The target is a Nitrosopumilus output domain-containing protein from Thermococcus.

Target sequence: MKAELNRALIVATAKELLSQFGPHFLPTLEAYLRAKYNATLEIAGEDPAKFYRAVEELFGEFGASMFFYNLLMELHLKPDKRDKETVIALLKKFAGVEDGE

Starting nanobody, numbered sequentially along the chain: EVQLVESGGGLVQPGGSLTLSCAASGSISILEFMAWYRQAPGKKRELVAGILSSGTTLYMDSVKGRFTISRDNAKNSVYLQMNSLRAEDTAVYYCAAGQLKRGSTDYYWGQGTLVTVSS

In silico complex, binder last:
Amino acid sequence: MKAELNRALIVATAKELLSQFGPHFLPTLEAYLRAKYNATLEIAGEDPAKFYRAVEELFGEFGASMFFYNLLMELHLKPDKRDKETVIALLKKFAGVEDGE
Amino acid sequence: EVQLVESGGGLVQPGGSLTLSCAASGSISILEFMAWYRQAPGKKRELVAGILSSGTTLYMDSVKGRFTISRDNAKNSVYLQMNSLRAEDTAVYYCAAGQLKRGSTDYYWGQGTLVTVSS
């Protein structure tokens, strides 16, 4: 299905961006996700809101904003604003994940 | 239109190896994302491995170290080297690709190739 591919594409693109930033970013985020959320990088497609929170906690508000803007641009989603709510909503829609709240 | 054709499936003993191939035709644009999915009877389809046009790879945990995905961008082809095969690897394997376009994303699936791992 389309959503399955979109989720995999989010994870692969996030991995690529973290690697482009430097050799330590991906291992650091993976260790953080495992330690704090009992999760892997696959959470980027499964629960974008939690993924955003983890990146923000680890890399700060500016680091998260920069990372996610680049992520959305690589996915051709072209956000009109960089705010947290807009980014999370776009990723959720792309991943086919609805906020059931 | 893009068409994906898988090959290389078959019957293999546990511990054996197979190489799956998938060729894309019908488009001159690069396929940004290519992947292998599999579906065993009664199970949901799951990602096995994926690769971006840049060469960045991802794998499901149970296949890490045993399977290797690779691609040839010039041929728009993707390959899955499957080593140390186990009975739980038995499934229909599907090639998939995503083509990112301005304002849209197109996805393509192959018809699948059966891999059976049996004594």

Every structure and outcome here is computed, and none is measured.

Our first candidate is F33L+L58F+L100Y. The binder's F33 rests against target L5, A8 and L9, its L58 against target V11 and A12, and its L100 against target L9 and H76. With these replacements, the target is predicted to find the binder a far looser partner. No reliable pose emerges, so we cannot assign blame, but swapping among large, mostly nonpolar side chains is evidently risky.

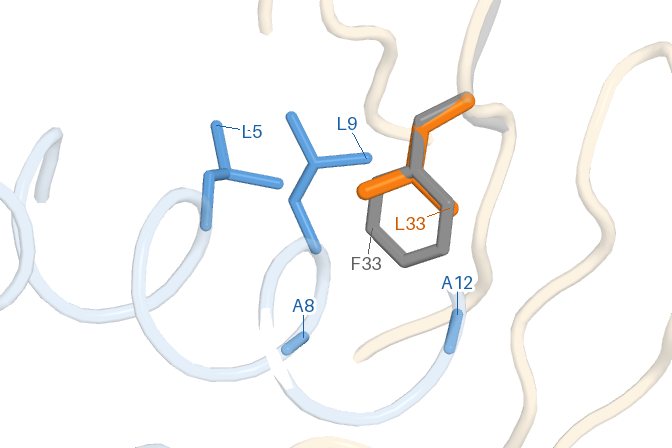
F33L overlaid on the earlier pose near target L5, A8 and L9, with the old side chain gray, the new one orange and the target's residues blue. The close-ups each come from a single predicted structure, whose polar contacts are dashed; the text counts only contacts that most of the models share.

Back at the starting design, take T56K+A96I+K101L. Binder T56 touches target K15 and hydrogen-bonds to E16, while A96 and K101 only graze target L5 and H76, respectively. This variant is a much weaker predicted binder, with no dependable placement. Lysine might lose the hydrogen bond and repel target K15, though either other replacement could be responsible.

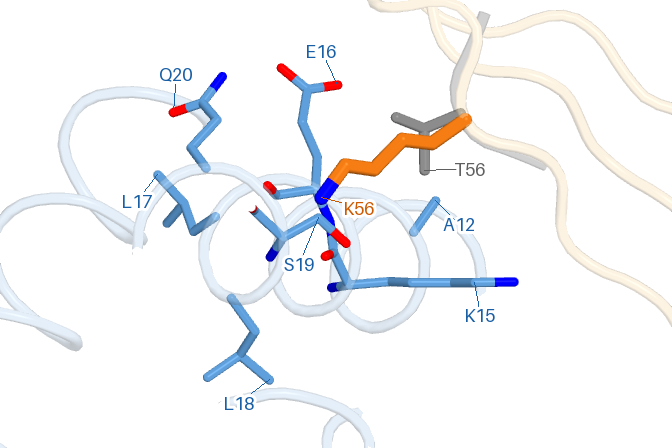
T56K overlaid on the earlier pose, beside target K15 and E16.

Now consider L100Y alone, at the CDR3 position touching target L9 and H76. The variant is modelled to bind far less strongly than the start. Its pose is uncertain, but perhaps tyrosine's rigid ring and polar tip fit poorly where leucine sits.

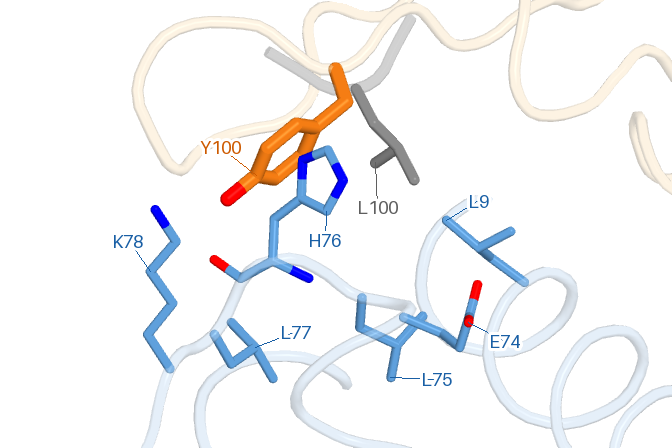
L100Y overlaid on the earlier pose, near target L9 and H76.

L58I shifts a branch on the CDR2 side chain covering target V11 and A12. If it is made, the binder is expected to bind much worse. There are no trustworthy contacts to explain why so small a change costs so much in this background.

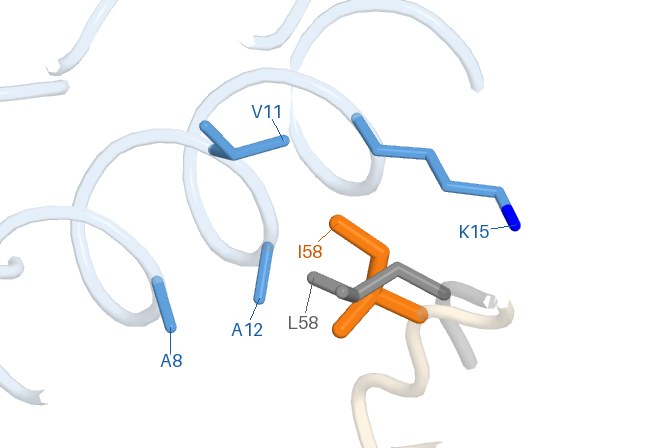
L58I beside target A8, V11 and A12.

F33L+S54L+T56H alters the CDR1 ring lying on target L5, A8 and L9, plus two CDR2 residues that hydrogen-bond to target E16. Against the target, it performs far worse than the start in the prediction, and finds no convincing pose. Losing the ring, the hydroxyls or both could account for that.

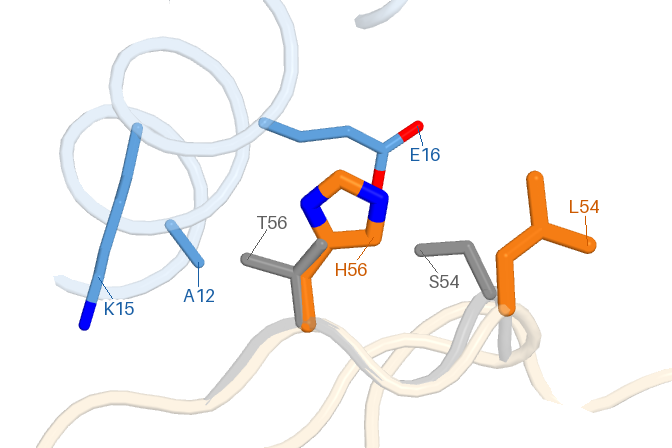
T56H and S54L overlaid on the earlier pose, near target K15 and E16.

In I30S+L58V+K101R, binder I30 has no consistent target contact, L58 covers target V11 and A12, and K101 brushes target H76. The target should find this a much looser partner, according to the prediction. The pose is unresolved, and so is the cause. We keep the starting design.

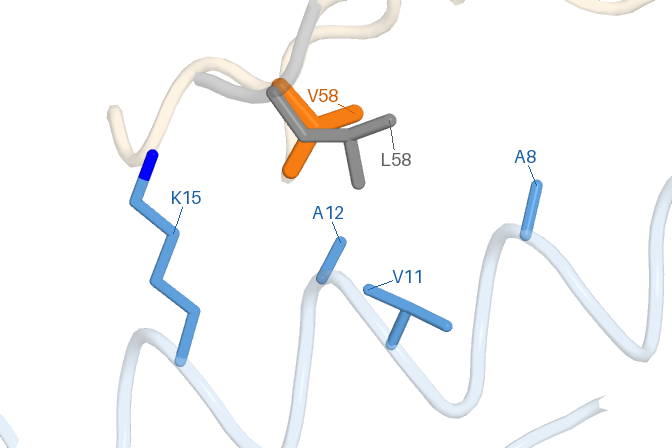
L58V overlaid on the earlier pose, near target V11 and A12.

What about K101R alone, at that glancing contact with target H76? Set against the start, it is predicted to be a roughly equivalent binder, and is not kept. Arginine also just brushes H76, so trading one long, positive side chain for another probably changes little.

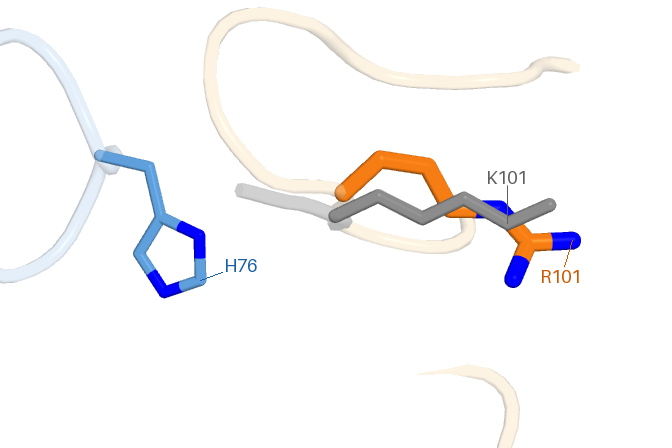
K101R next to target H76.

L58V+G98I+K101R combines the positions facing target V11, A12 and H76 with a CDR3 glycine that makes no steady contact. This variant is computed to bind far more strongly than the start, and becomes the best design so far. Binder V58 still covers target V11 and A12, R101 still skims target H76, and I98 now lies against target L5 and L9. Framework Y37 also gains a hydrogen bond to the backbone of target L5. Isoleucine plausibly fills a gap over the helix's leucines, although we have not seen G98I alone.

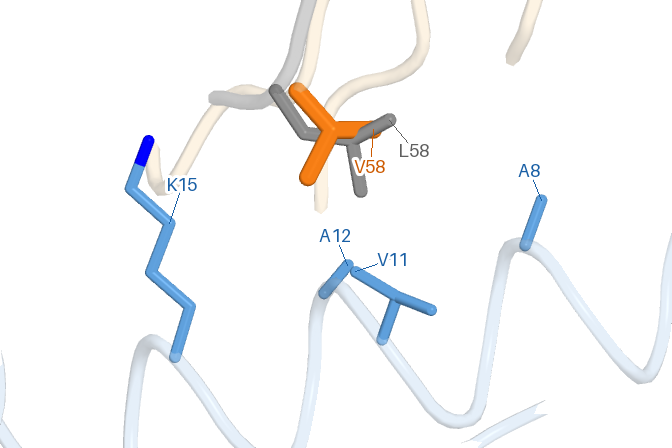
L58V facing target V11 and A12.

From this new base, Y107L replaces a CDR3 tyrosine that lies along target K2, L5 and N6 and hydrogen-bonds to N6. With it, the binder is predicted to bind much worse, and no firm pose remains. Leucine offers neither the broad ring nor the hydroxyl, and either may matter.

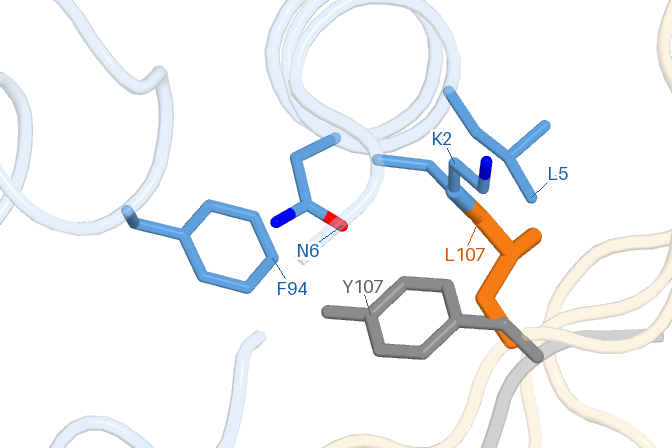
Y107L near target K2, L5 and N6.

V58I adds one carbon to the binder's side chain over target V11 and A12. In the prediction, it performs better than the best design so far, and we carry it forward. Isoleucine keeps both contacts and also reaches target A8, probably burying more nonpolar surface. Remember that this same residue fared badly in the starting design. The backgrounds differ only by G98I+K101R, so perhaps extra anchoring from CDR3 lets isoleucine help.

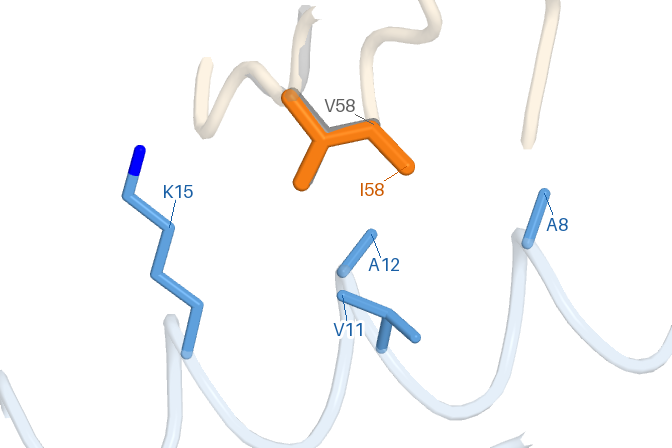
V58I beside target A8, V11 and A12.

Next is F33I+L52K+I98Y. Binder F33 now sits on target A8, L9 and A12, L52 on target A12 and E16, and I98 on target L5 and L9. The target is expected to find this a far looser partner than the best design so far. No credible pose results. Reshaping three packing residues while adding a charge may spoil the fit, but we cannot separate the effects.

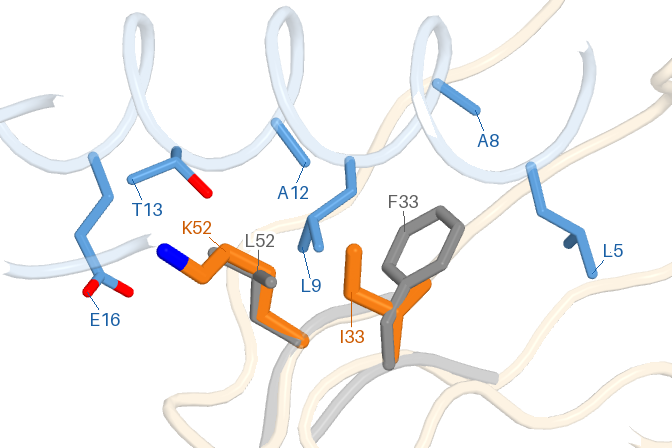
L52K and F33I overlaid on the earlier pose, near target L9, A12 and E16.

F33M+L52I+Y107R changes two of those same residues, along with the tyrosine bonded to target N6. Set against the best design so far, it is a much weaker predicted binder. It is also placed differently: M33 meets target F25, F59 and F62, I52 meets target F21, F25 and M66, and R107 hydrogen-bonds to the backbone of target E56 and E57. These new contacts probably reflect loss of the original fit.

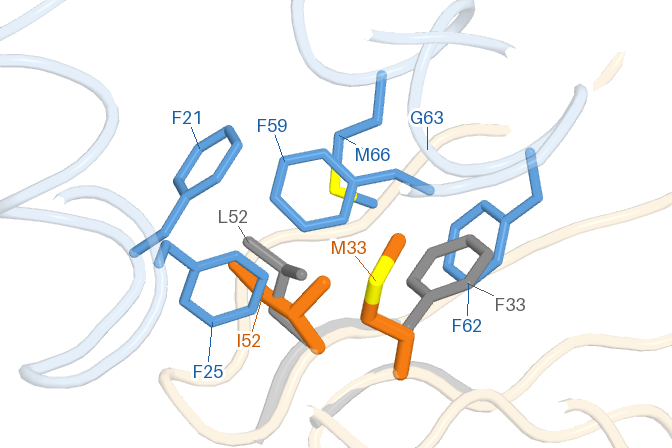
F33M and L52I, with the old binder overlaid on the new pose, near target F21, F25, F59, F62 and M66.

T57A trims a CDR2 residue whose backbone hydrogen-bonds to target K15. If it is made, the binder is predicted to bind about equally well, so T57 stays. The bond survives, presumably because it does not need the side chain.

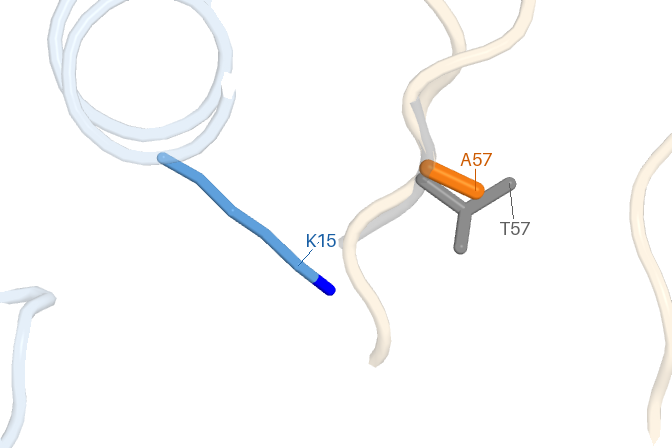
T57A beside target K15.

S54I replaces a binder serine that hydrogen-bonds to target E16. Its computed performance is on par with the best design so far, and we keep serine. Isoleucine leans against E16 instead, so either packing compensates or the hydrogen bond contributes little.

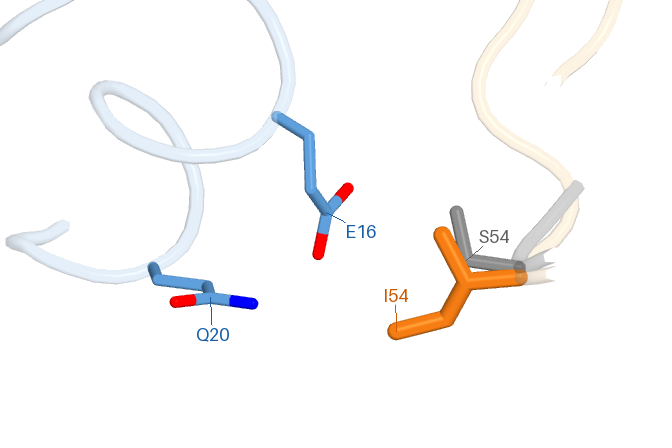
S54I near target E16 and Q20.

L52Y+I98R+Y107H changes the leucine on target A12 and E16, the isoleucine on target L5 and L9, and the tyrosine on target K2, L5 and N6. The target is predicted to find this a far looser partner, with no settled pose. Arginine would plausibly be costly against two leucines, though the other replacements may contribute.

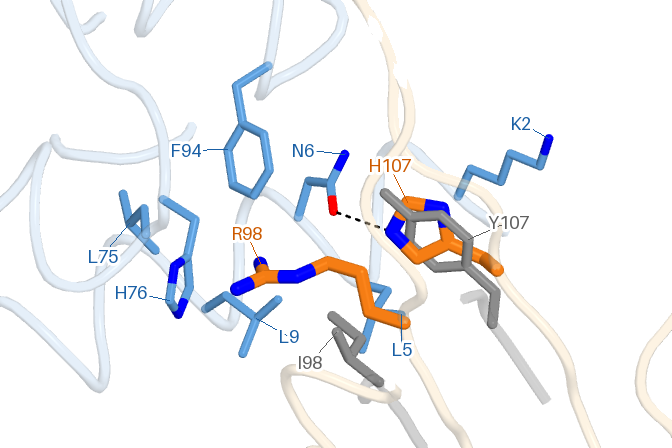
Y107H and I98R near target K2, L5, N6 and L9.

F33V shrinks the binder residue covering target A8, L9 and A12. Against the best design so far, it is modelled as a much weaker binder. We have no reliable pose to inspect, but valine is probably too short to cover what the ring does.

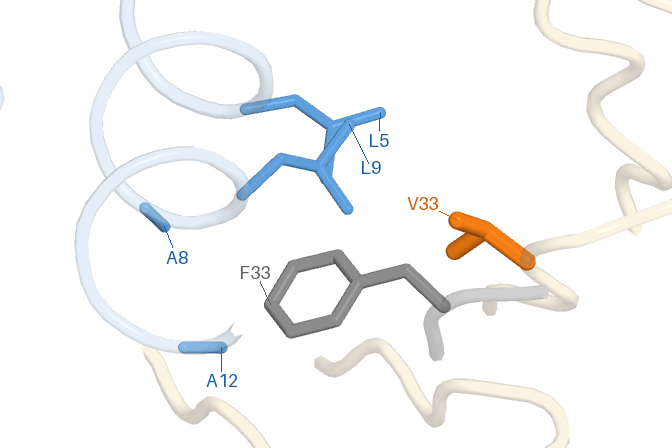
F33V near target A8, L9 and A12.

The best design overall is therefore the start with L58I+G98I+K101R. It has a confidently modelled interface and is predicted to bind far better than the start.

Its sequence is: EVQLVESGGGLVQPGGSLTLSCAASGSISILEFMAWYRQAPGKKRELVAGILSSGTTIYMDSVKGRFTISRDNAKNSVYLQMNSLRAEDTAVYYCAAIQLRRGSTDYYWGQGTLVTVSS

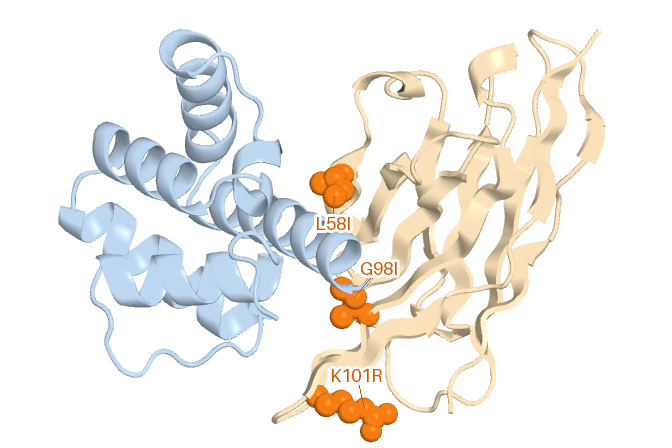
The whole final complex, with the target pale blue, the binder pale orange and the side chains of L58I+G98I+K101R as orange spheres.

So what does this target want? The predictions favor close nonpolar cover of its helix face at L5, A8, L9, V11 and A12. On the binder, that means phenylalanine at 33, leucines at 52 and 100, isoleucine at 98 and, given that CDR3, isoleucine at 58. Near the start of the helix, they favor binder Y107 bonded to target N6, alongside framework contacts left unvaried here: Y37 and R45 with target E4, and W109 with target M1 and L5. Farther along, binder S54 and T56 offer hydrogen bonds to target E16.

Binder positions 54, 57 and 101 each tolerate the one replacement tried alone. The predictions argue against shrinking F33 or Y107 and against tyrosine at 100. Less certainly, since those replacements come only in combinations, they also disfavor positive charge at 52, 56 or 98.